# Designing a minibinder for an IrrE N-terminal-like domain

How can a small helical protein cover exposed aromatic rings while also satisfying the charged side chains and backbone groups around them? That is the chemical problem at this site on an IrrE N-terminal-like domain-containing protein from Alphaproteobacteria. All structures and binding effects here are computed predictions, not laboratory measurements.

Target sequence: MRKAEVMQFAEHVAQELNYTPGSDLFPLVQRLGGEIEYLGFDALEHTQDGSIDIRNHNDFTIYLSQFTGKSRDRFTIAHELGHLFLHYWLQEHNGQHMQAARVGTGRVEWEANWFAAGLLMPHDAVTEHFRKHSDISLLADDFGVSFDAARIRIETLKNQDDIL

Starting binder, 88 residues: RELTKEEFEAIIEGRAKDLGDIKYMYKLIKESPDGGSPRLVRRFREDKEELLAIFAKLIGFFEAHREKFGDLLEKVERLRRELESLVV

The predicted pose of the binder on its target:
Amino acid sequence: MRKAEVMQFAEHVAQELNYTPGSDLFPLVQRLGGEIEYLGFDALEHTQDGSIDIRNHNDFTIYLSQFTGKSRDRFTIAHELGHLFLHYWLQEHNGQHMQAARVGTGRVEWEANWFAAGLLMPHDAVTEHFRKHSDISLLADDFGVSFDAARIRIETLKNQDDIL
Amino acid sequence: RELTKEEFEAIIEGRAKDLGDIKYMYKLIKESPDGGSPRLVRRFREDKEELLAIFAKLIGFFEAHREKFGDLLEKVERLRRELESLVV
């Protein structure tokens, strides 16, 4: 899928799941049948930030690092949900076990990142917020993303849309 | 199971990227004639404090295992000192 298609799909998923940008992702993961587990010094699956172990469409575990901050953790959850929807659900794995320990490179990881951006910073919500407040720091706080992620999103939207 | 040195190196590299983000906020604050907005300054301080706590956790572990991870200890201590030097 192209970047715009992935991001539009993520926005569609958010609407279907009634997810409000900036909201806690843990209840969303739980509603999907997943669990979140924090790993420390003894169990990271060879990744710097996290991974997902998908046993079935409604049975998965997202692993988070104890060595990452809050905004990174939210991005990681959204990224792993990208694997769940784009690389498991849409690929019709039919109950096959899948592990996405960020060992996929190139396109697969780009798509998961694009999904995460679309889920966390949907076009209309970001545009409305920035039009009202014109404040990147407030956007980052309200959407639960890093300052740099919010800045990049706004710069990208300004290049695409005259309404900012 | 126990994390390998390579896995810890990947963790440290991720934290170095997080430090880069904090440095960008620091640059914006220092380049601002009014010292940056109060919200930007608060965000910078919170992110700095969060990352310092992560460094302290890693340093404590590496100090306890200095024979195995002494080189990683030096690397994280250097990153922590760099972060501490960013004063607003």

The binder meets the target with an N-terminal loop and two helices. Each mutant is made from, and compared with, the parent sequence, meaning the best design so far. Target residues are labelled as such; all others belong to the binder.

## The aromatic patches

Problem: What happens with threonine in place of Asp21 in helix 1 and tyrosine in place of Phe61 in helix 2?

Solution: Computed binding goes up, and both mutations enter the parent sequence. Asp21 lies against target Asp148, bringing negative charges together. Threonine keeps the contact without the charge, plausibly easing repulsion, while Tyr61 rests on target Phe41 as phenylalanine does. Either mutation could contribute.

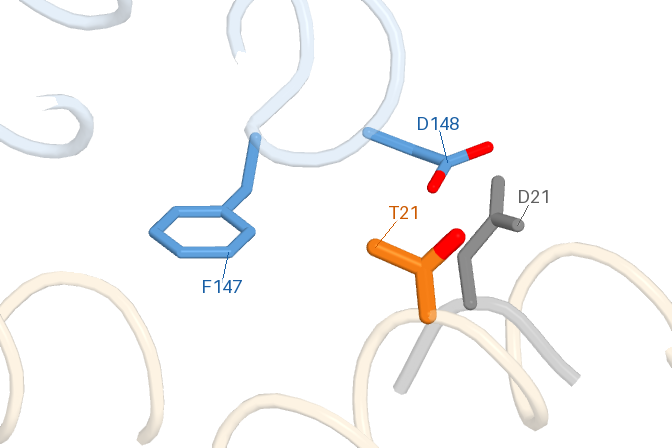
Threonine (orange) in place of Asp21 (gray), with target Phe147 and Asp148 (blue). Here and below, any dashes link polar atoms that lie close in one sampled model; the description keeps to bonds found in a majority of the models.

Problem: How does a mutant fare with isoleucine in place of Phe8 in helix 1 and aspartate in place of Glu50 in helix 2?

Solution: It scores far below the parent sequence. Ile8 loses the ring's contact with target Phe41. Glu50 lies against target Gly69 and hydrogen-bonds to the backbone of target Lys70; aspartate, probably too short, does neither. New contacts from Arg43 to target Ala140 and from Leu58 to target Phe41 do not compensate.

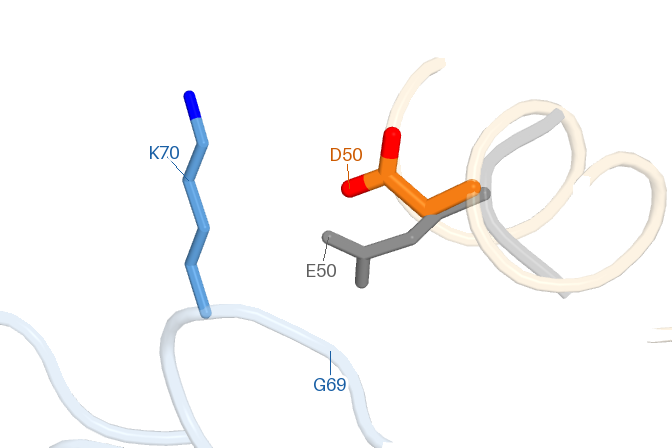
Aspartate in place of Glu50, with target Gly69 and Lys70.

Problem: What follows from tryptophan in place of Tyr24 in helix 1 and tyrosine in place of Leu58 in helix 2?

Solution: The mutant is predicted to bind far more weakly. In the parent sequence, Tyr24 sits against target Phe147 and Arg151, and Leu58 against target Phe67. The larger replacements may crowd these patches, but no reliable complex emerges to show this.

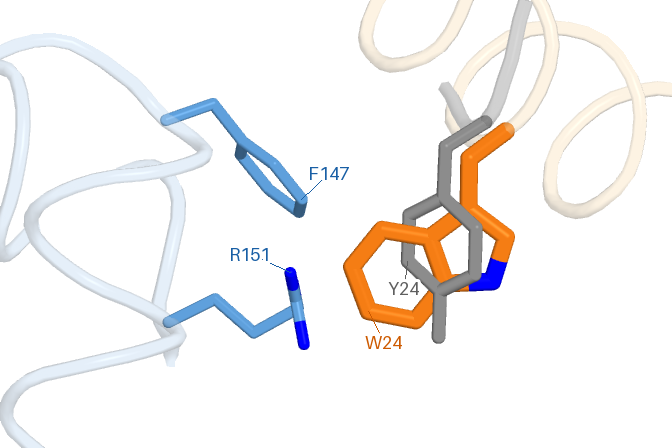
Tryptophan in place of Tyr24, with target Phe147 and Arg151.

## Helix 2 along the target's Gln66–Gly69 loop

Problem: What is the effect of threonine in place of Ile54 and serine in place of Lys57, both in helix 2?

Solution: Computed binding goes down sharply. Ile54 covers target Phe67 and Thr68, whereas the smaller, more polar threonine reaches only the ring. Position 57 makes only glancing contact before and after. Glu50 also loses its hold on the loop and Leu3 leaves target Phe41, suggesting a wider shift in fit.

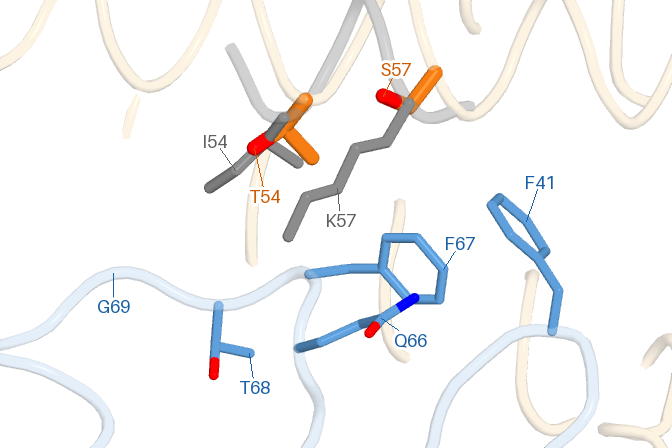
Threonine in place of Ile54 and serine in place of Lys57, with target Phe41, Gln66, Phe67 and Thr68.

Problem: What about valine in place of Ile54 and glutamate in place of Lys57?

Solution: This mutant scores far below the parent sequence. Valine shortens the side chain covering target Phe67 and Thr68, and glutamate reverses a charge near target Gln66. The binder's placement becomes uncertain, so the new contacts are unknown.

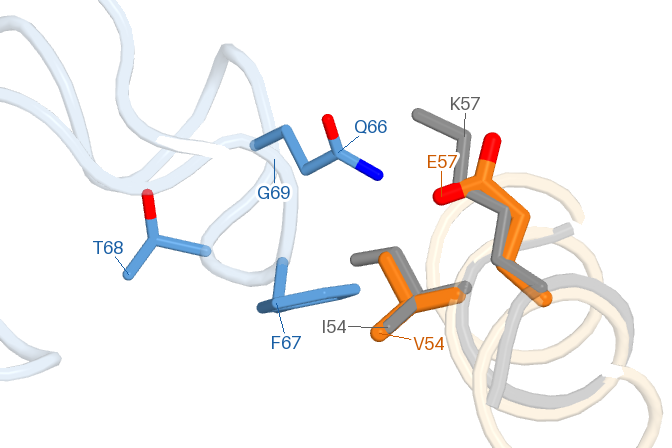
Valine in place of Ile54 and glutamate in place of Lys57, with target Gln66 through Gly69.

Problem: How does the design respond to histidine in place of Met25 in helix 1 and aspartate in place of Glu50?

Solution: It is predicted to bind much more weakly. No dependable arrangement is found. Polar histidine may suit target Phe147 less than flexible, nonpolar methionine does, and aspartate may again fall short of the backbone of target Lys70.

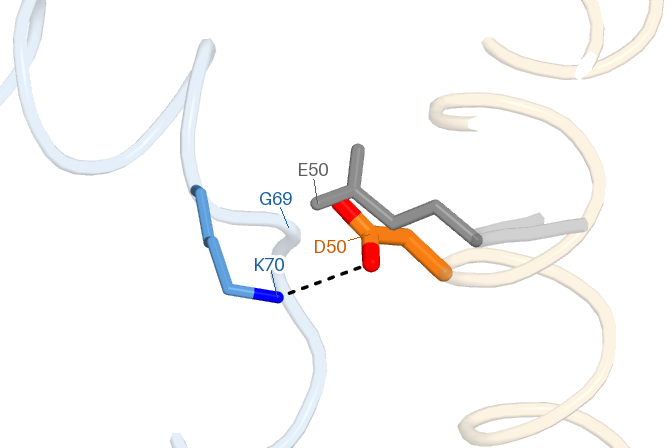
Aspartate in place of Glu50, with target Gly69 and Lys70.

## The arginines of the binder's helices

Problem: What happens with glutamate in place of both Arg15 in helix 1 and Arg43 in helix 2?

Solution: Computed binding drops steeply, with no trustworthy complex. Arg15 forms a salt bridge with target Asp49 and hydrogen-bonds to the backbone of target Phe67, although it lies near target Arg72. Arg43 pairs with target Asp141 and hydrogen-bonds to target Ser71 and the backbone of target Val145. Glutamates cannot donate these hydrogen bonds and would probably repel both aspartates.

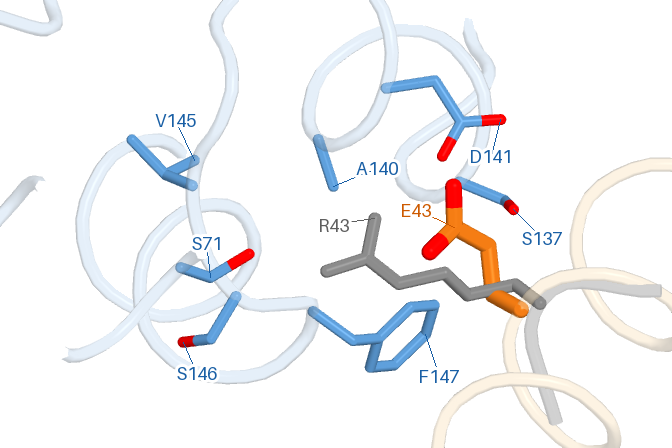
Glutamate in place of Arg43, overlaid on the parent's pose, with target Ser71, Asp141 and Val145.

Problem: Where does a mutant stand with proline in place of Arg43 and histidine in place of Glu50?

Solution: It scores far below the parent sequence and cannot be placed reliably. Proline offers none of arginine's polar interactions and may distort helix 2, while histidine may not reproduce the bond from Glu50 to the target backbone.

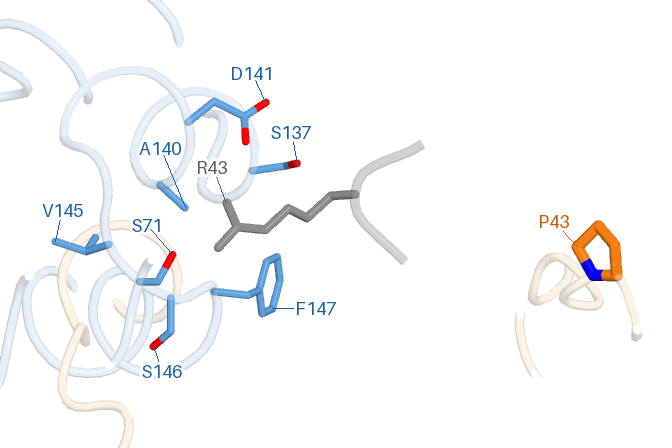
Proline in place of Arg43, overlaid on the parent's pose, with target Ser71, Asp141 and Val145.

Problem: What comes of lysine in place of Arg15 and leucine in place of Ile54?

Solution: Predicted binding is far weaker, and the binding geometry is unresolved. Lysine keeps the charge but lacks arginine's broad hydrogen-bonding group; leucine keeps isoleucine's size but branches differently. Both original residues touch target Phe67, so exact shape may matter around this ring.

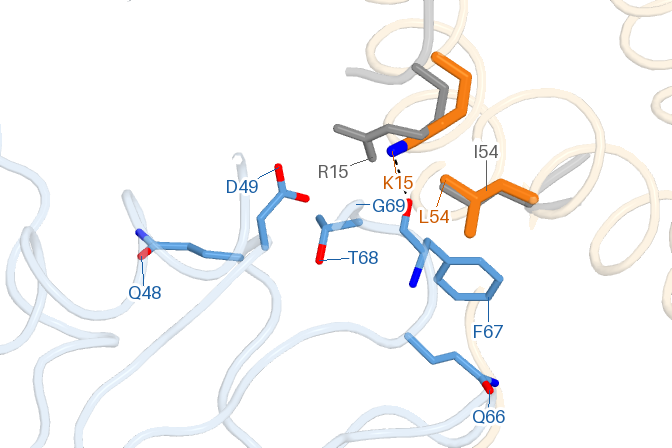
Lysine in place of Arg15 and leucine in place of Ile54, with target Asp49, Phe67 and Thr68.

## The binder's N-terminal loop

Problem: What is the result of methionine in place of Arg1 in the loop and serine in place of Gly14 in helix 1?

Solution: Computed binding goes down. Met1 keeps the backbone-to-backbone hydrogen bond with target Ala43 and still leans on target Leu44, but loses arginine's hydrogen bond to that leucine's backbone, a possible cause. Gly14 only grazes target Gln48, and Ser14 only grazes target Asp49.

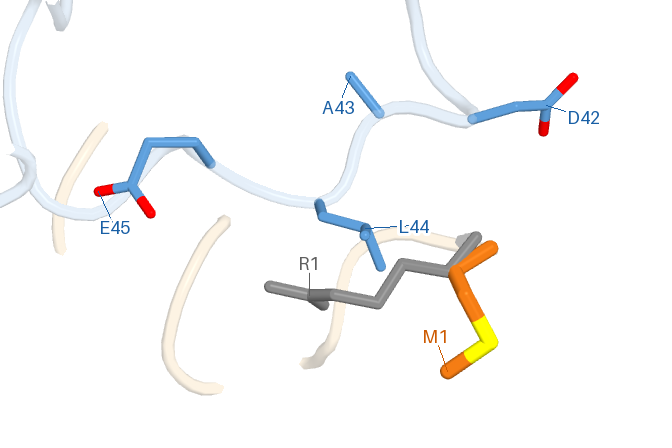
Methionine in place of Arg1, with target Asp42 through Glu45.

Problem: How does a mutant fare with glutamine in place of Glu2 and valine in place of Ile54?

Solution: It scores below the parent sequence. Position 2 stays peripheral, brushing target Phe41 and, as glutamine, target Asp42 too. Val54 keeps target Phe67 but loses target Thr68, just as threonine does, suggesting that isoleucine's shape lets it span both.

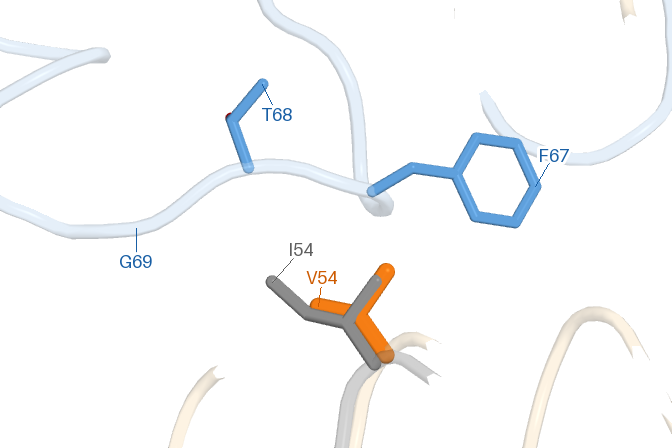
Valine in place of Ile54, with target Phe67, Thr68 and Gly69.

## The target's Asp141 and Gln48 regions

Problem: What happens with tyrosine in place of Met25 and threonine in place of Arg43?

Solution: The mutant is predicted to bind far more weakly, with no convincing placement. Tyrosine's rigid ring may fit target Phe147 less readily than methionine, and short, neutral threonine cannot replace the salt bridge to target Asp141.

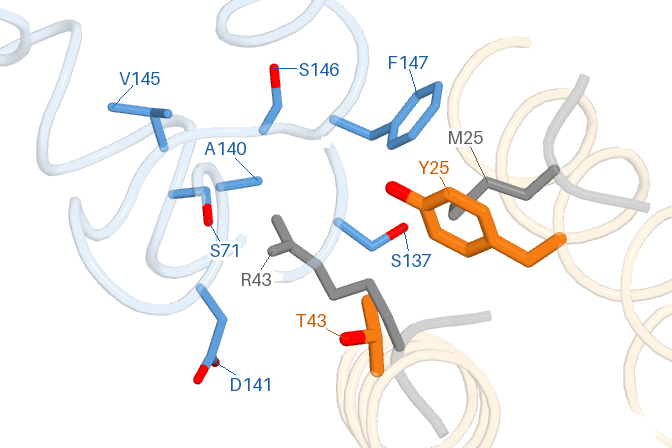
Tyrosine in place of Met25 and threonine in place of Arg43, with target Ser71, Asp141 and Phe147.

Problem: And with tyrosine in place of Arg43 and glutamine in place of Glu50?

Solution: Computed binding goes far down. Tyrosine offers bulk without a positive charge for target Asp141. Glutamine matches glutamate's length but is a weaker hydrogen-bond acceptor for the backbone of target Lys70. Lost charge may explain the result, though the complex is too uncertain to tell.

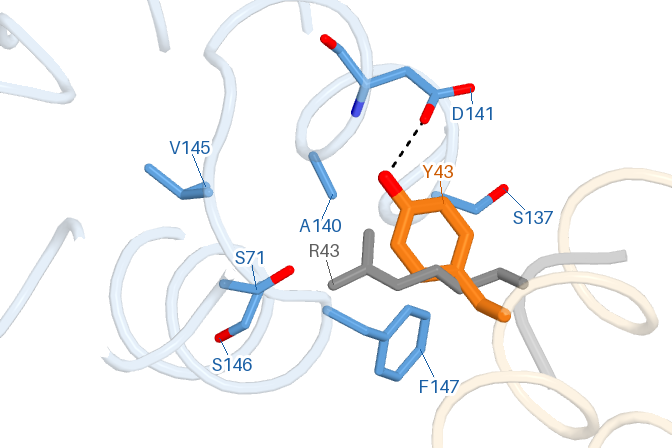
Tyrosine in place of Arg43, with target Ser71, Asp141 and Val145.

Problem: What follows from leucine in place of Ala16 and alanine in place of Gly20, both in helix 1?

Solution: The mutant is predicted to bind far more tightly and becomes the parent sequence. Neither position makes lasting contact with the target before or after, but Ala10 now meets target Gln48 and Ile11 meets target His46. The effect seems indirect: alanine favors a helix more than glycine does, and leucine may improve the binder's internal packing. Their contributions cannot be separated.

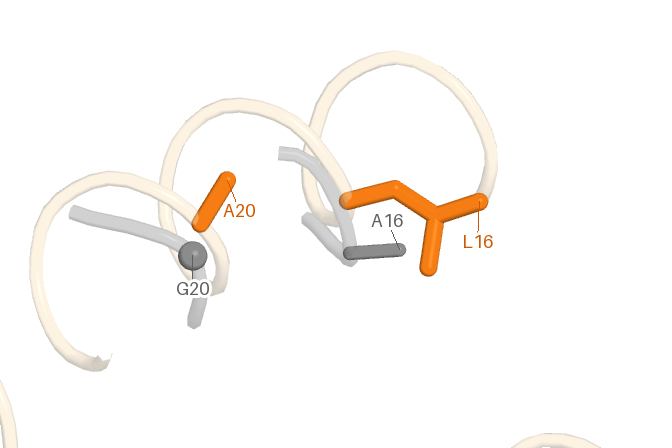
Leucine in place of Ala16 and alanine in place of Gly20, with no target residue near enough to show.

Problem: What is the effect of proline in place of Arg39 and glutamate in place of Arg43, both in helix 2?

Solution: The mutant scores far below the new parent sequence. Both salt bridges from these positions to target Asp141 disappear, and Glu43 sets a like charge beside it while losing arginine's hydrogen bonds. Pro39 merely skims target Ser137 and Leu138, where Arg39 rests. Farther away, Arg1 loses packing against target Leu44, and Leu3 and Ile11 leave target His46.

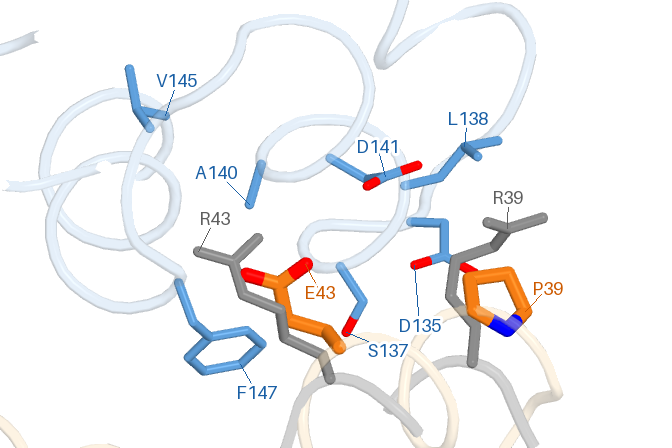
Proline in place of Arg39 and glutamate in place of Arg43, with target Ser137, Leu138 and Asp141.

Problem: How does the design respond to leucine in place of Ala10 in helix 1 and tyrosine in place of Leu40 in helix 2?

Solution: Computed binding falls sharply. Leu10 retains little of alanine's contact with target Gln48. Tyr40 keeps target Phe147 and adds target Ser137, while Arg39 leaves that serine and gains a salt bridge with target Asp142. Despite the new contacts, the added bulk may disturb the fit.

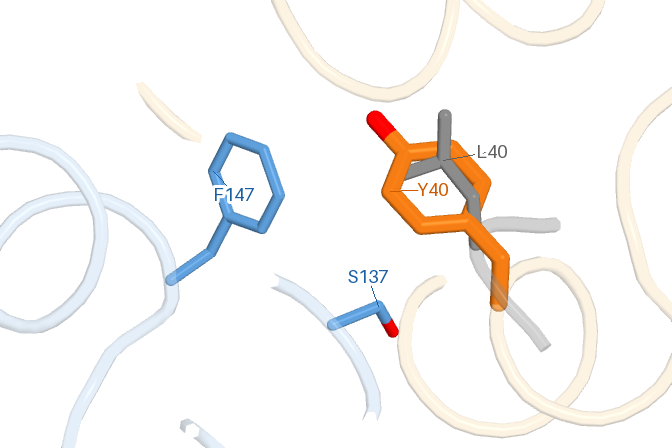
Tyrosine in place of Leu40, with target Ser137 and Phe147.

Problem: What comes of glutamine in place of Ala10 and histidine in place of Glu50?

Solution: Predicted binding is much weaker. Gln10, like leucine, hardly engages target Gln48, suggesting that a small residue fits better. His50 stays against target Gly69 but loses the bond to the backbone of target Lys70, and Lys57 loses its bond to the backbone of target Gln66. Extra packing of Arg43 against target Ala140 and Ser146 does not offset this.

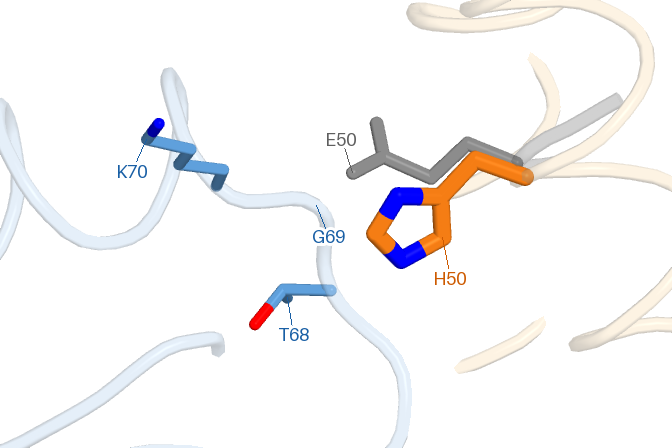
Histidine in place of Glu50, with target Thr68, Gly69 and Lys70.

Problem: What happens with valine in place of Arg1 and phenylalanine in place of Leu3 in the N-terminal loop?

Solution: The mutant scores far below the parent sequence. Val1 gives up both hydrogen bonding and packing with target Leu44. Phe3 keeps target Phe41 and Ala43 but trades target His46 for target Phe67, which Phe8 now also reaches. Ala10, Ile11 and Arg42 part from target Gln48, His46 and Asp141, respectively, suggesting that the binder shifts.

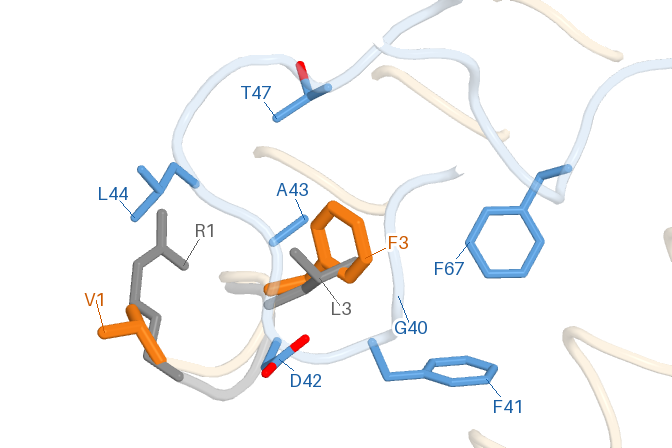
Valine in place of Arg1 and phenylalanine in place of Leu3, with target Phe41, Ala43, Leu44 and Phe67.

## The whole interface

The best design carries leucine in place of Ala16, alanine in place of Gly20, threonine in place of Asp21 and tyrosine in place of Phe61. It scores far above the starting binder, and its interface is predicted with confidence.

Final sequence: RELTKEEFEAIIEGRLKDLATIKYMYKLIKESPDGGSPRLVRRFREDKEELLAIFAKLIGYFEAHREKFGDLLEKVERLRRELESLVV

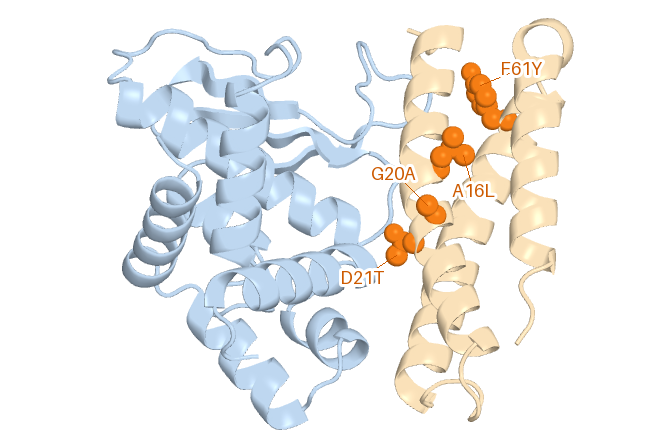
The final complex, with the target pale blue, the binder pale orange and side chains that differ from the start as orange spheres.

Because the mutations come in pairs, preferences at single positions remain inferences. The predictions favor closely fitted hydrophobic cover for the target's phenylalanines: Leu3, Phe8 and Tyr61 on target Phe41; Ile11, Ile54 and Leu58 on target Phe67; and Tyr24, Met25, Leu28 and Leu40 on target Phe147.

Around these patches, they favor long, charged side chains: Arg39, Arg42 and Arg43 facing target Asp141, Arg15 facing target Asp49, and Arg1 and Glu50 reaching the target backbone. In helix 1, they favor a small residue at position 10, a neutral one at 21 beside target Asp148, and the helix-friendly pair Leu16 and Ala20 outside the contact surface.

The predictions argue against replacing Arg43, shortening or neutralizing Glu50, reshaping Ile54, or putting larger rings at positions 3, 24, 25, 40 and 58. Where the binder already fits this target, matching a side chain's charge or hydrophobicity without its shape appears not to be enough.